Target, thiamine biosynthesis protein ThiS: MSVVLILRKQEFKIEGTITVKEALKRLNLSPESHLVVRNGELLNENDVLRDGDVVKIVPSISGGGR

Starting antibody Fv, with VH and VL each numbered sequentially: VH: EVQLVQSGAEVKKPGSSVKVSCKASGGNFRLALISWVRQAPGQGLEWMGVIIVVPDVTNYAQKFQGRVTITADESTSTAYMELSSLRSEDTAVYYCARSDLAAPSVGVLAYWGQGTLVTVSS VL: NFMLTQPHSVSESPGKTVTISCTRSSGSIDLAEVQWYQQRPGSAPTTVIYDDTKRPSGVPDRFSGSIDSSSNSASLTISGLKTEDEADYYCQSDAASNMITVFGGGTKLTVL

Predicted structure:
């Protein structure tokens, strides 16, 4: 059983228990430029992901939109 | 359930600015992405930019960089698009369109406002 | 950045099938989503295909979407054409790494 993270057309699996911040770091994604959504809820970096969770990653920053 | 209602048509002079509002109802506005898309008479759709309401991040098409400002007010569930230094070629219908962080596909412009005609006349 | 190129117009008789192409100029189409919108005169666009191939609820299954990786293009196929399908059709996609969005130039479908 794993945490499933979906970024557009890519699917990643990692082991829970893990924070959103640490999960993103393992995927080489910046917590400052990616949003994580679980069951229609926007998560913050300190929220914990557990095995069985399916979450969506949304890129939130472009070169022009800070 | 989700609806987007835009402010009324405007007639503007070259060199001025216009600010169009887009009031959202239904759904959770904190999860919304509001895009602005314009359509000149007889022409195609042209994407101008988007705001991700939380955490208040904007992205603009390069063509409009420096002239467009998109904002959102959570307390009224309303997004705004302001276009400055208007020219006659800015005459178009301006649409707001909504996607949602919770949606299966965040890139889909699933809900559209009725459009706002902005006429820039000499 | 990139462009999406569509034919300016297509036409076909009722009951037949048309395919509208959407070719991406740079960056891989496989790394992004492609949406298709229908726009009738005087109306805002509505979604007919999202995420390359998926239909929103209420869109008939005679509308289908596909991707051709070798040509870096997407296609909207409408079978069993009806006169009500006469409209403008736009493809839309984004840069894979952010939310910058591009529309194709649009295709006018005439049903004769």
């Amino acid at each position: 059983m794993s945490v499933v993270l979906i970024l557009r057309k890519q699917e990643f699996k990692i082991e829970g228990t893990i924070t959103v911040k640490e999960a993103l770091k393992r995927l080489n994604l910046s917590p400052e430029s990616h949003l994580v959504v679980r069951n229609g809820e926007l998560l913050n970096e300190n929220d914990v992901l557990r095995d069985g969770d399916v979450v969506k990653i949304v890129p939130s920053i472009s070169g022009g939109g800070r | 359930e989700v609806q987007l209602v835009q402010s009324g048509a405007e007639v503007k002079k070259p060199g001025s600015s216009v600010k169009v509002s887009c009031k959202a109802s239904g759904g959770n506005f904190r999860l919304a992405l509001i895009s602005w898309v314009r359509q000149a008479p007889g022409q195609g759709l042209e994407w101008m930019g988007v705001i991700i309401v939380v955490p208040d991040v904007t992205n603009y098409a390069q063509k409009f960089q420096g002239r467009v400002t998109i904002t959102a007010d959570e307390s009224t569930s309303t997004a705004y698009m302001e276009l400055s230094s208007l020219r006659s070629e800015d005459t178009a219908v301006y649409y707001c369109a909504r996607s949602d962080l919770a949606a299966p596909s965040v890139g889909v412009l699933a809900y559209w406002g009725q459009g706002t005609l902005v006429t820039v006349s000499s | 950045n990139f462009m999406l190129t569509q034919p300016h117009s297509v036409s076909e008789s009722p009951g037949k099938t048309v395919t509208i192409s959407c070719t991406r100029s740079s960056g891989s189409i496989d790394l992004a989503e492609v949406q298709w919108y229908q726009q009738r005169p005087g109306s805002a666009p509505t979604t007919v295909i999202y995420d390359d191939t998926k239909r929103p609820s209420g869109v008939p299954d005679r509308f289908s979407g596909s991707i051709d990786s070798s040509s870096n293009s997407a296609s909207l196929t409408i079978s069993g054409l009806k006169t009500e399908d006469e409209a403008d059709y736009y493809c839309q996609s984004d840069a894979a790494s952010n939310m910058i969005t591009v529309f194709g130039g649009g295709t006018k479908l005439t049903v004769l």

All structures and binding effects described here were computed rather than measured.

## Round 1: VH V57T/T58A

VH V57T/T58A left predicted binding about level with the start, which remained the running best. In CDR-H2, V57 had only grazed target S60 and I61, whereas T57 rested against S62. Position 58 lost its backbone hydrogen bond to target G65, so gain and loss may have cancelled.

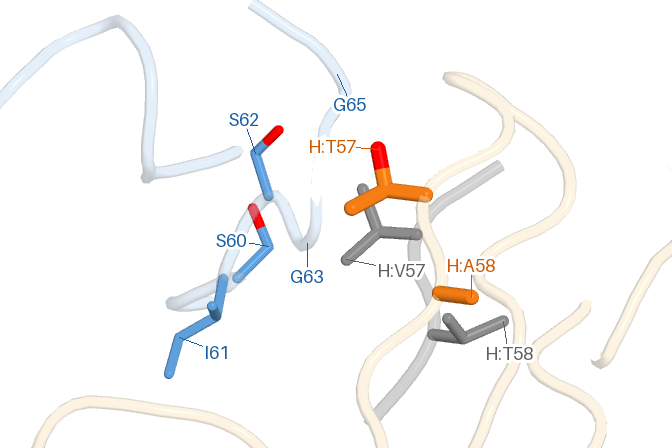
VH V57T/T58A near target S60, I61, S62 and G65, with old side chains gray, new ones orange and target residues blue. Dashes in these pictures mark polar contacts in a single prediction; the discussion ignores those that don't recur across predictions.

## Round 2: VH V57T/A102S

With VH V57T/A102S, predicted affinity was essentially unchanged, and neither swap was kept. T57 made fuller contact with target S60 and I61, while serine in CDR-H3 lay against target G40 just as alanine had.

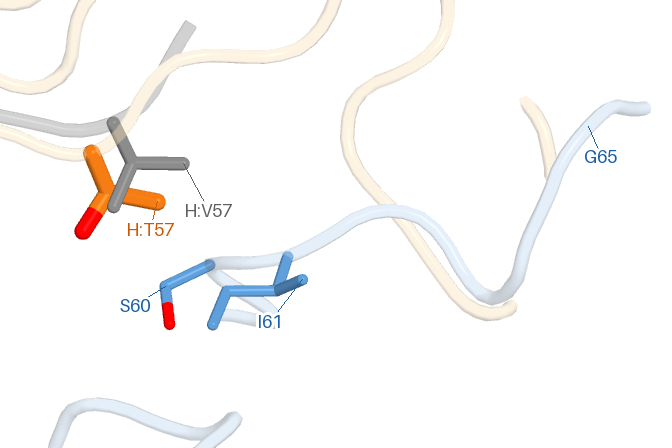
VH V57T beside target S60, I61 and G65.

## Round 3: VL N98E

VL N98E made no appreciable difference in the prediction and was set aside. This CDR-L3 position traded a backbone hydrogen bond with target R8 for packing against I61, apparently an even exchange.

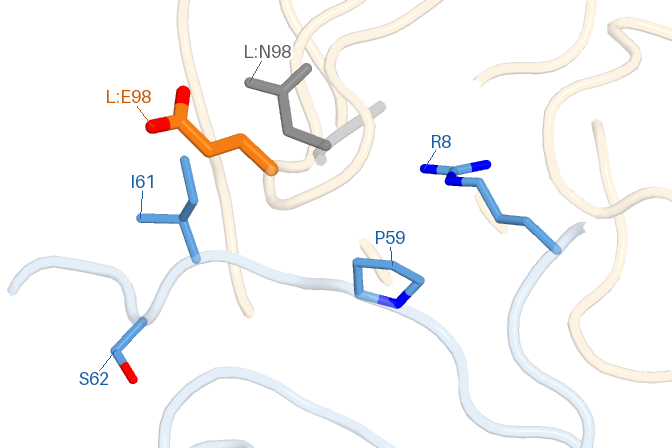
VL N98E with target R8, P59, I61 and S62.

## Round 4: VH L101D

VH L101D was predicted to diminish binding sharply and was dropped. The CDR-H3 leucine had nestled against target strand residues L35 and V58 and made a backbone hydrogen bond to K56. The variant could not be placed reliably, but a charge on that nonpolar patch was probably costly to bury.

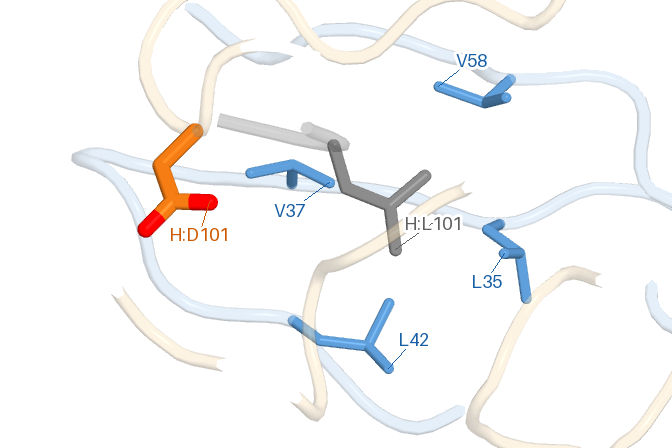
VH L101D, overlaid on the earlier design's pose, with target L35, V37, L42 and V58.

## Round 5: VL M99P

VL M99P came out ahead in the prediction and became the running best. Methionine had only brushed target R8 and P59, whereas proline lay along P59, S60 and I61. Its compact ring probably suited this stretch and may have stiffened CDR-L3, outweighing the loss of the backbone hydrogen bond between VL A96 and target R8.

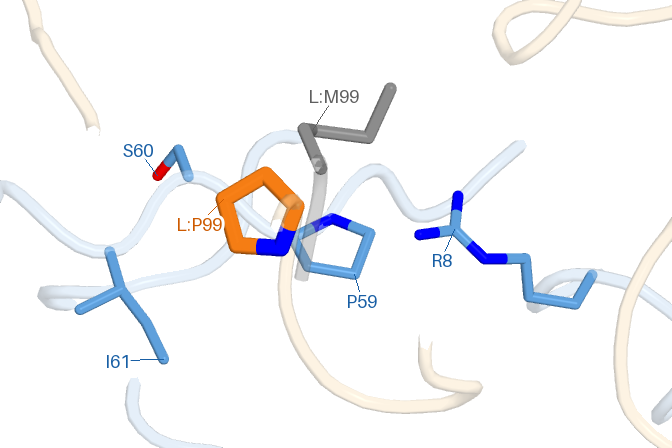
VL M99P with target R8, P59, S60 and I61.

## Round 6: VL N98E

When VL N98E was made next to P99, the modelled interaction got stronger, and the swap was carried forward. This time position 98 retained its backbone hydrogen bond to target R8, and VL D94 gained packing against that arginine. The contrast with round 3 suggested that the glutamate's benefit depended on the neighbouring proline.

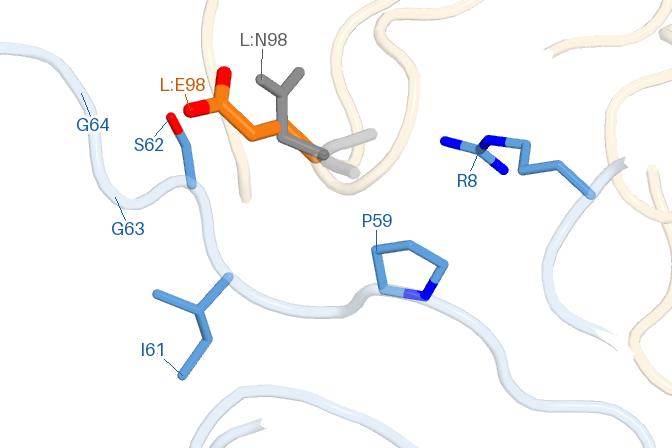
VL N98E near target R8, P59 and I61 through G64.

## Round 7: VH P104M/VL D94K

Predicted affinity was lower with VH P104M/VL D94K, so the running best stood. In CDR-L3, the salt bridge from D94 to target R8 gave way to a lysine close to the arginine's positive charge. VH 104 only skimmed target K56 as either residue. Repulsion was the likely cause, although neither swap was tested alone and other contacts shifted too.

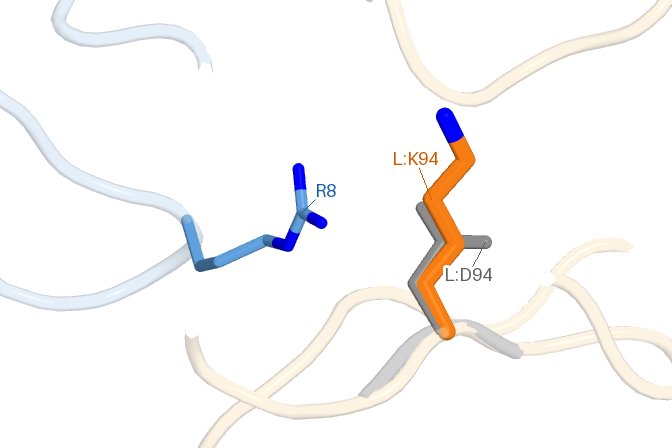
VL D94K beside target R8.

## Round 8: VH L101F/VL L31K

VH L101F/VL L31K came out behind in the prediction and was discarded. Phenylalanine still met target V37 and V58, but the position lost its backbone hydrogen bond to K56, and VH A102 and V106 lost packing. In CDR-L1, K31 preserved contact with target Q10 and added a backbone hydrogen bond to K9. The bulky ring may have displaced CDR-H3, though the lysine could also have contributed.

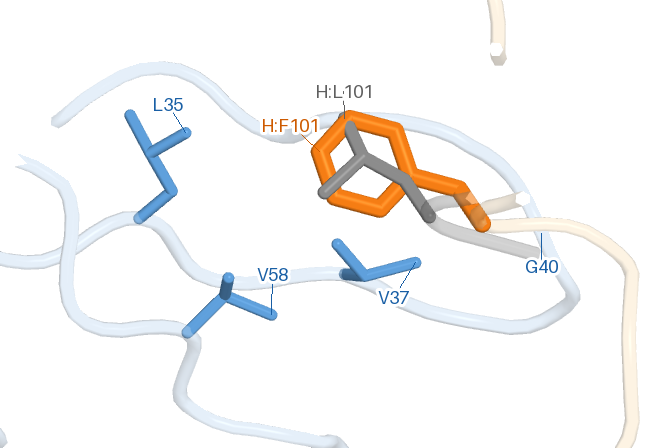
VH L101F among target L35, V37, G40 and V58.

## Round 9: VL A96Y/S97F

Predicted binding was weaker after VL A96Y/S97F, and the pair was not kept. Both small CDR-L3 residues had scarcely reached the target. Y96 formed hydrogen bonds with target R8 and Q10, and F97 leaned on L7. However, VL L31 and I100 lost their packing against target Q10 and S62, respectively, suggesting that the added bulk disturbed the surrounding fit.

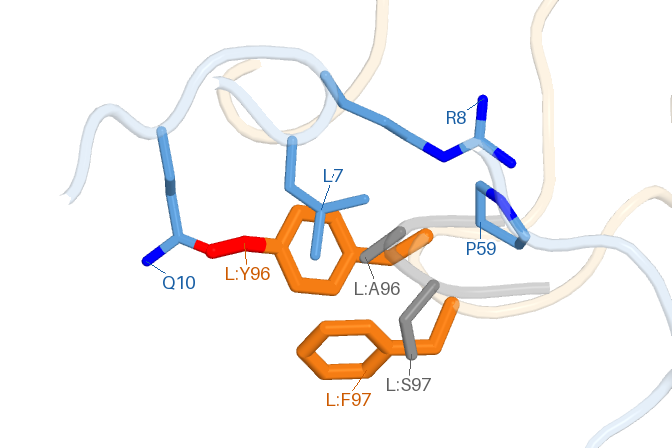
VL A96Y/S97F with target L7, R8, Q10 and P59.

## Round 10: VH V57T

On its own, VH V57T tied with the running best in the prediction and was not adopted. Threonine kept valine's contact with target I61 and added a hydrogen bond to the S60 backbone. VL also gained contacts with target K9, so the contacts did not explain the flat result.

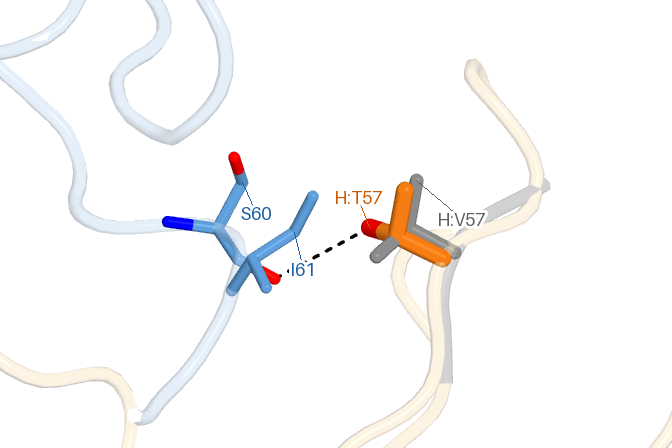
VH V57T next to target S60 and I61.

## Round 11: VL S97W

VL S97W left the modelled interaction about as strong as before, and serine stayed. Tryptophan settled against target L7 and Q10, where serine had offered little. Extra contact at this spot seemed to be worth little.

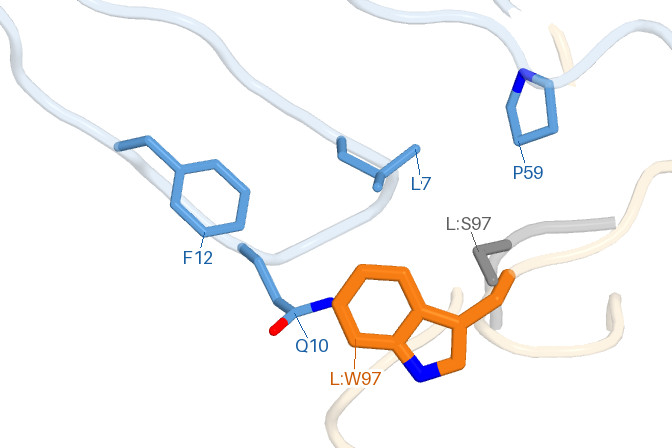
VL S97W with target L7, Q10, F12 and P59.

## Round 12: VH L31M/V57T/VL E33Y

VH L31M/V57T/VL E33Y was predicted to boost binding, and all three swaps entered the running best. In CDR-H1, M31 reached target E41, whereas leucine had merely grazed G40. T57 again hydrogen-bonded to the target S60 backbone. In CDR-L1, Y33 lay against both target R8 and K9, while glutamate had met only K9. Aromatic rings pack well along long basic side chains, but no single swap could be credited.

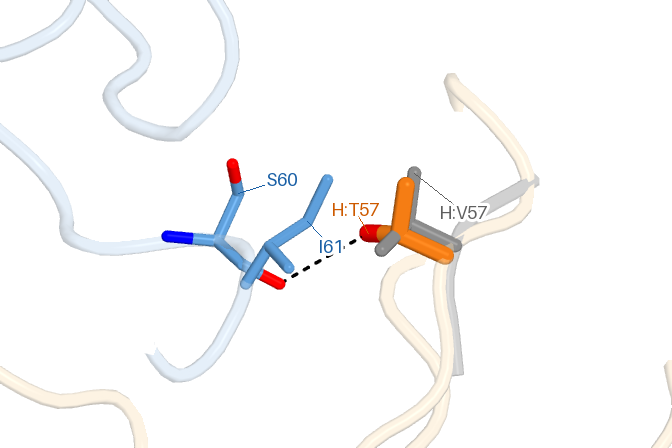
VH V57T with target S60 and I61.

## Round 13: VL Y33Q

Predicted affinity held steady with VL Y33Q, so tyrosine was retained. Glutamine covered the same target residues, R8 and K9, and added a hydrogen bond to the R8 backbone. An aromatic ring therefore seemed dispensable here.

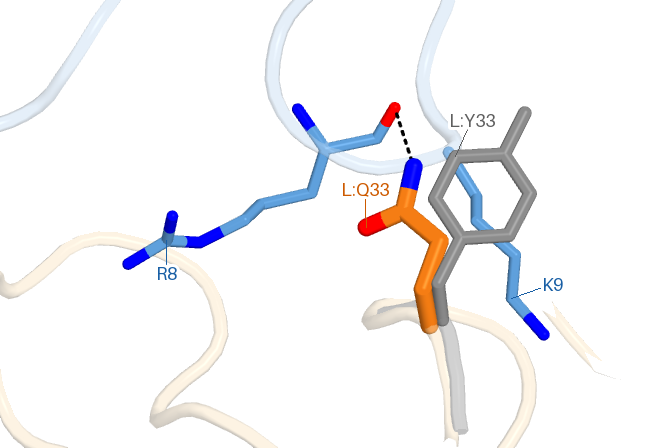
VL Y33Q beside target R8 and K9.

## Round 14: VL A96L

VL A96L came out even in the prediction and was left out. Despite its size, leucine remained as peripheral to target L7 and R8 as alanine had been. VH M31 lost its contact with target E41 at no evident cost.

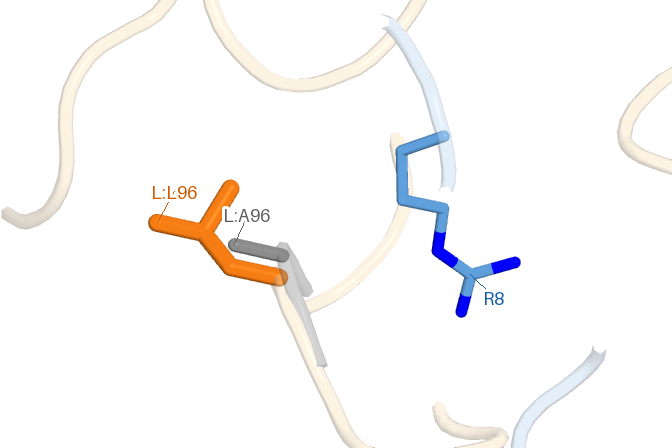
VL A96L near target R8.

## Round 15: VH I52V/N59P/VL I100R

The modelled interaction got much weaker with VH I52V/N59P/VL I100R, and none of the swaps was kept. In CDR-H2, the shorter V52 gave up most of isoleucine's contact with target L35 and S60. P59 still touched target I61 but lacked asparagine's hydrogen bonds to the S60 and S62 backbone. VL I100 had brushed target R8, and arginine found no stable partner. The CDR-H2 losses offered a plausible explanation, though the effects were not separated.

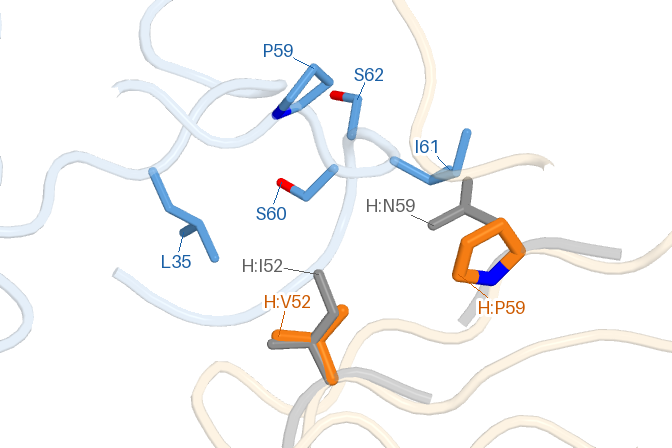
VH I52V/N59P with target L35 and P59 through S62.

## Round 16: VH P55V/G107D

Predicted binding was stronger with VH P55V/G107D, and both swaps were kept. In CDR-H3, G107 had made no lasting contact, whereas aspartate formed a salt bridge with target R8. In CDR-H2, V55 sat against target L35 as proline had, while VH V54 and L101 gained packing against target L42 and L35, respectively. The charge pair, the added nonpolar contact or both may have outweighed losses that included hydrogen bonds from VH T57 and L101.

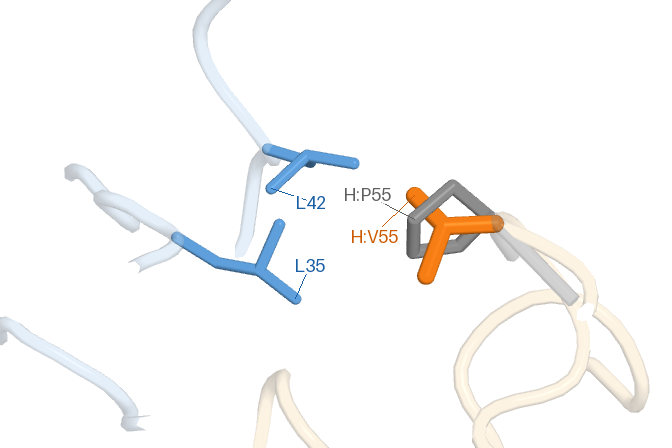
VH P55V beside target L35 and L42.

## The final design

The best design overall carried VH L31M/P55V/V57T/G107D and VL E33Y/N98E/M99P, and its predicted affinity was far higher than that of the start.

Final sequence: VH: EVQLVQSGAEVKKPGSSVKVSCKASGGNFRMALISWVRQAPGQGLEWMGVIIVVVDTTNYAQKFQGRVTITADESTSTAYMELSSLRSEDTAVYYCARSDLAAPSVDVLAYWGQGTLVTVSS VL: NFMLTQPHSVSESPGKTVTISCTRSSGSIDLAYVQWYQQRPGSAPTTVIYDDTKRPSGVPDRFSGSIDSSSNSASLTISGLKTEDEADYYCQSDAASEPITVFGGGTKLTVL

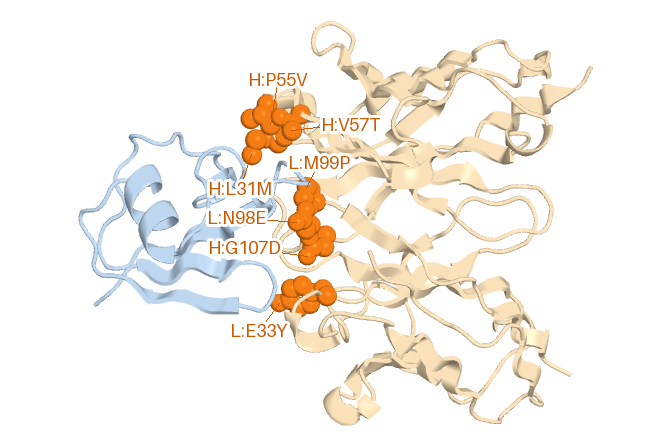
The final complex, with the target pale blue, the binder pale orange and side chains that differ from the start as orange spheres.

## What ThiS wants from a binder

The predictions favored acidic partners for the target's basic loop: VL D94 and VH D107 for R8, and VL D52 for K9, with tyrosine or glutamine alongside at VL 33. Over target L35, L42 and V58, they favored aliphatic side chains, supplied by VH I52, V54, V55, L101 and V106. Target P59 through S62 was best served by proline at VL 99, glutamate beside it at VL 98, and hydrogen bonds from VH N59.

Extra bulk at VL 96 or 97 brought no predicted gain, and aromatics at both were disfavored. The clearest thing to avoid was aspartate at VH 101. On the evidence of combined swaps only, the predictions also argued against phenylalanine there, a positive charge at VL 94, and trimming VH I52 while removing the hydrogen bonds of VH N59.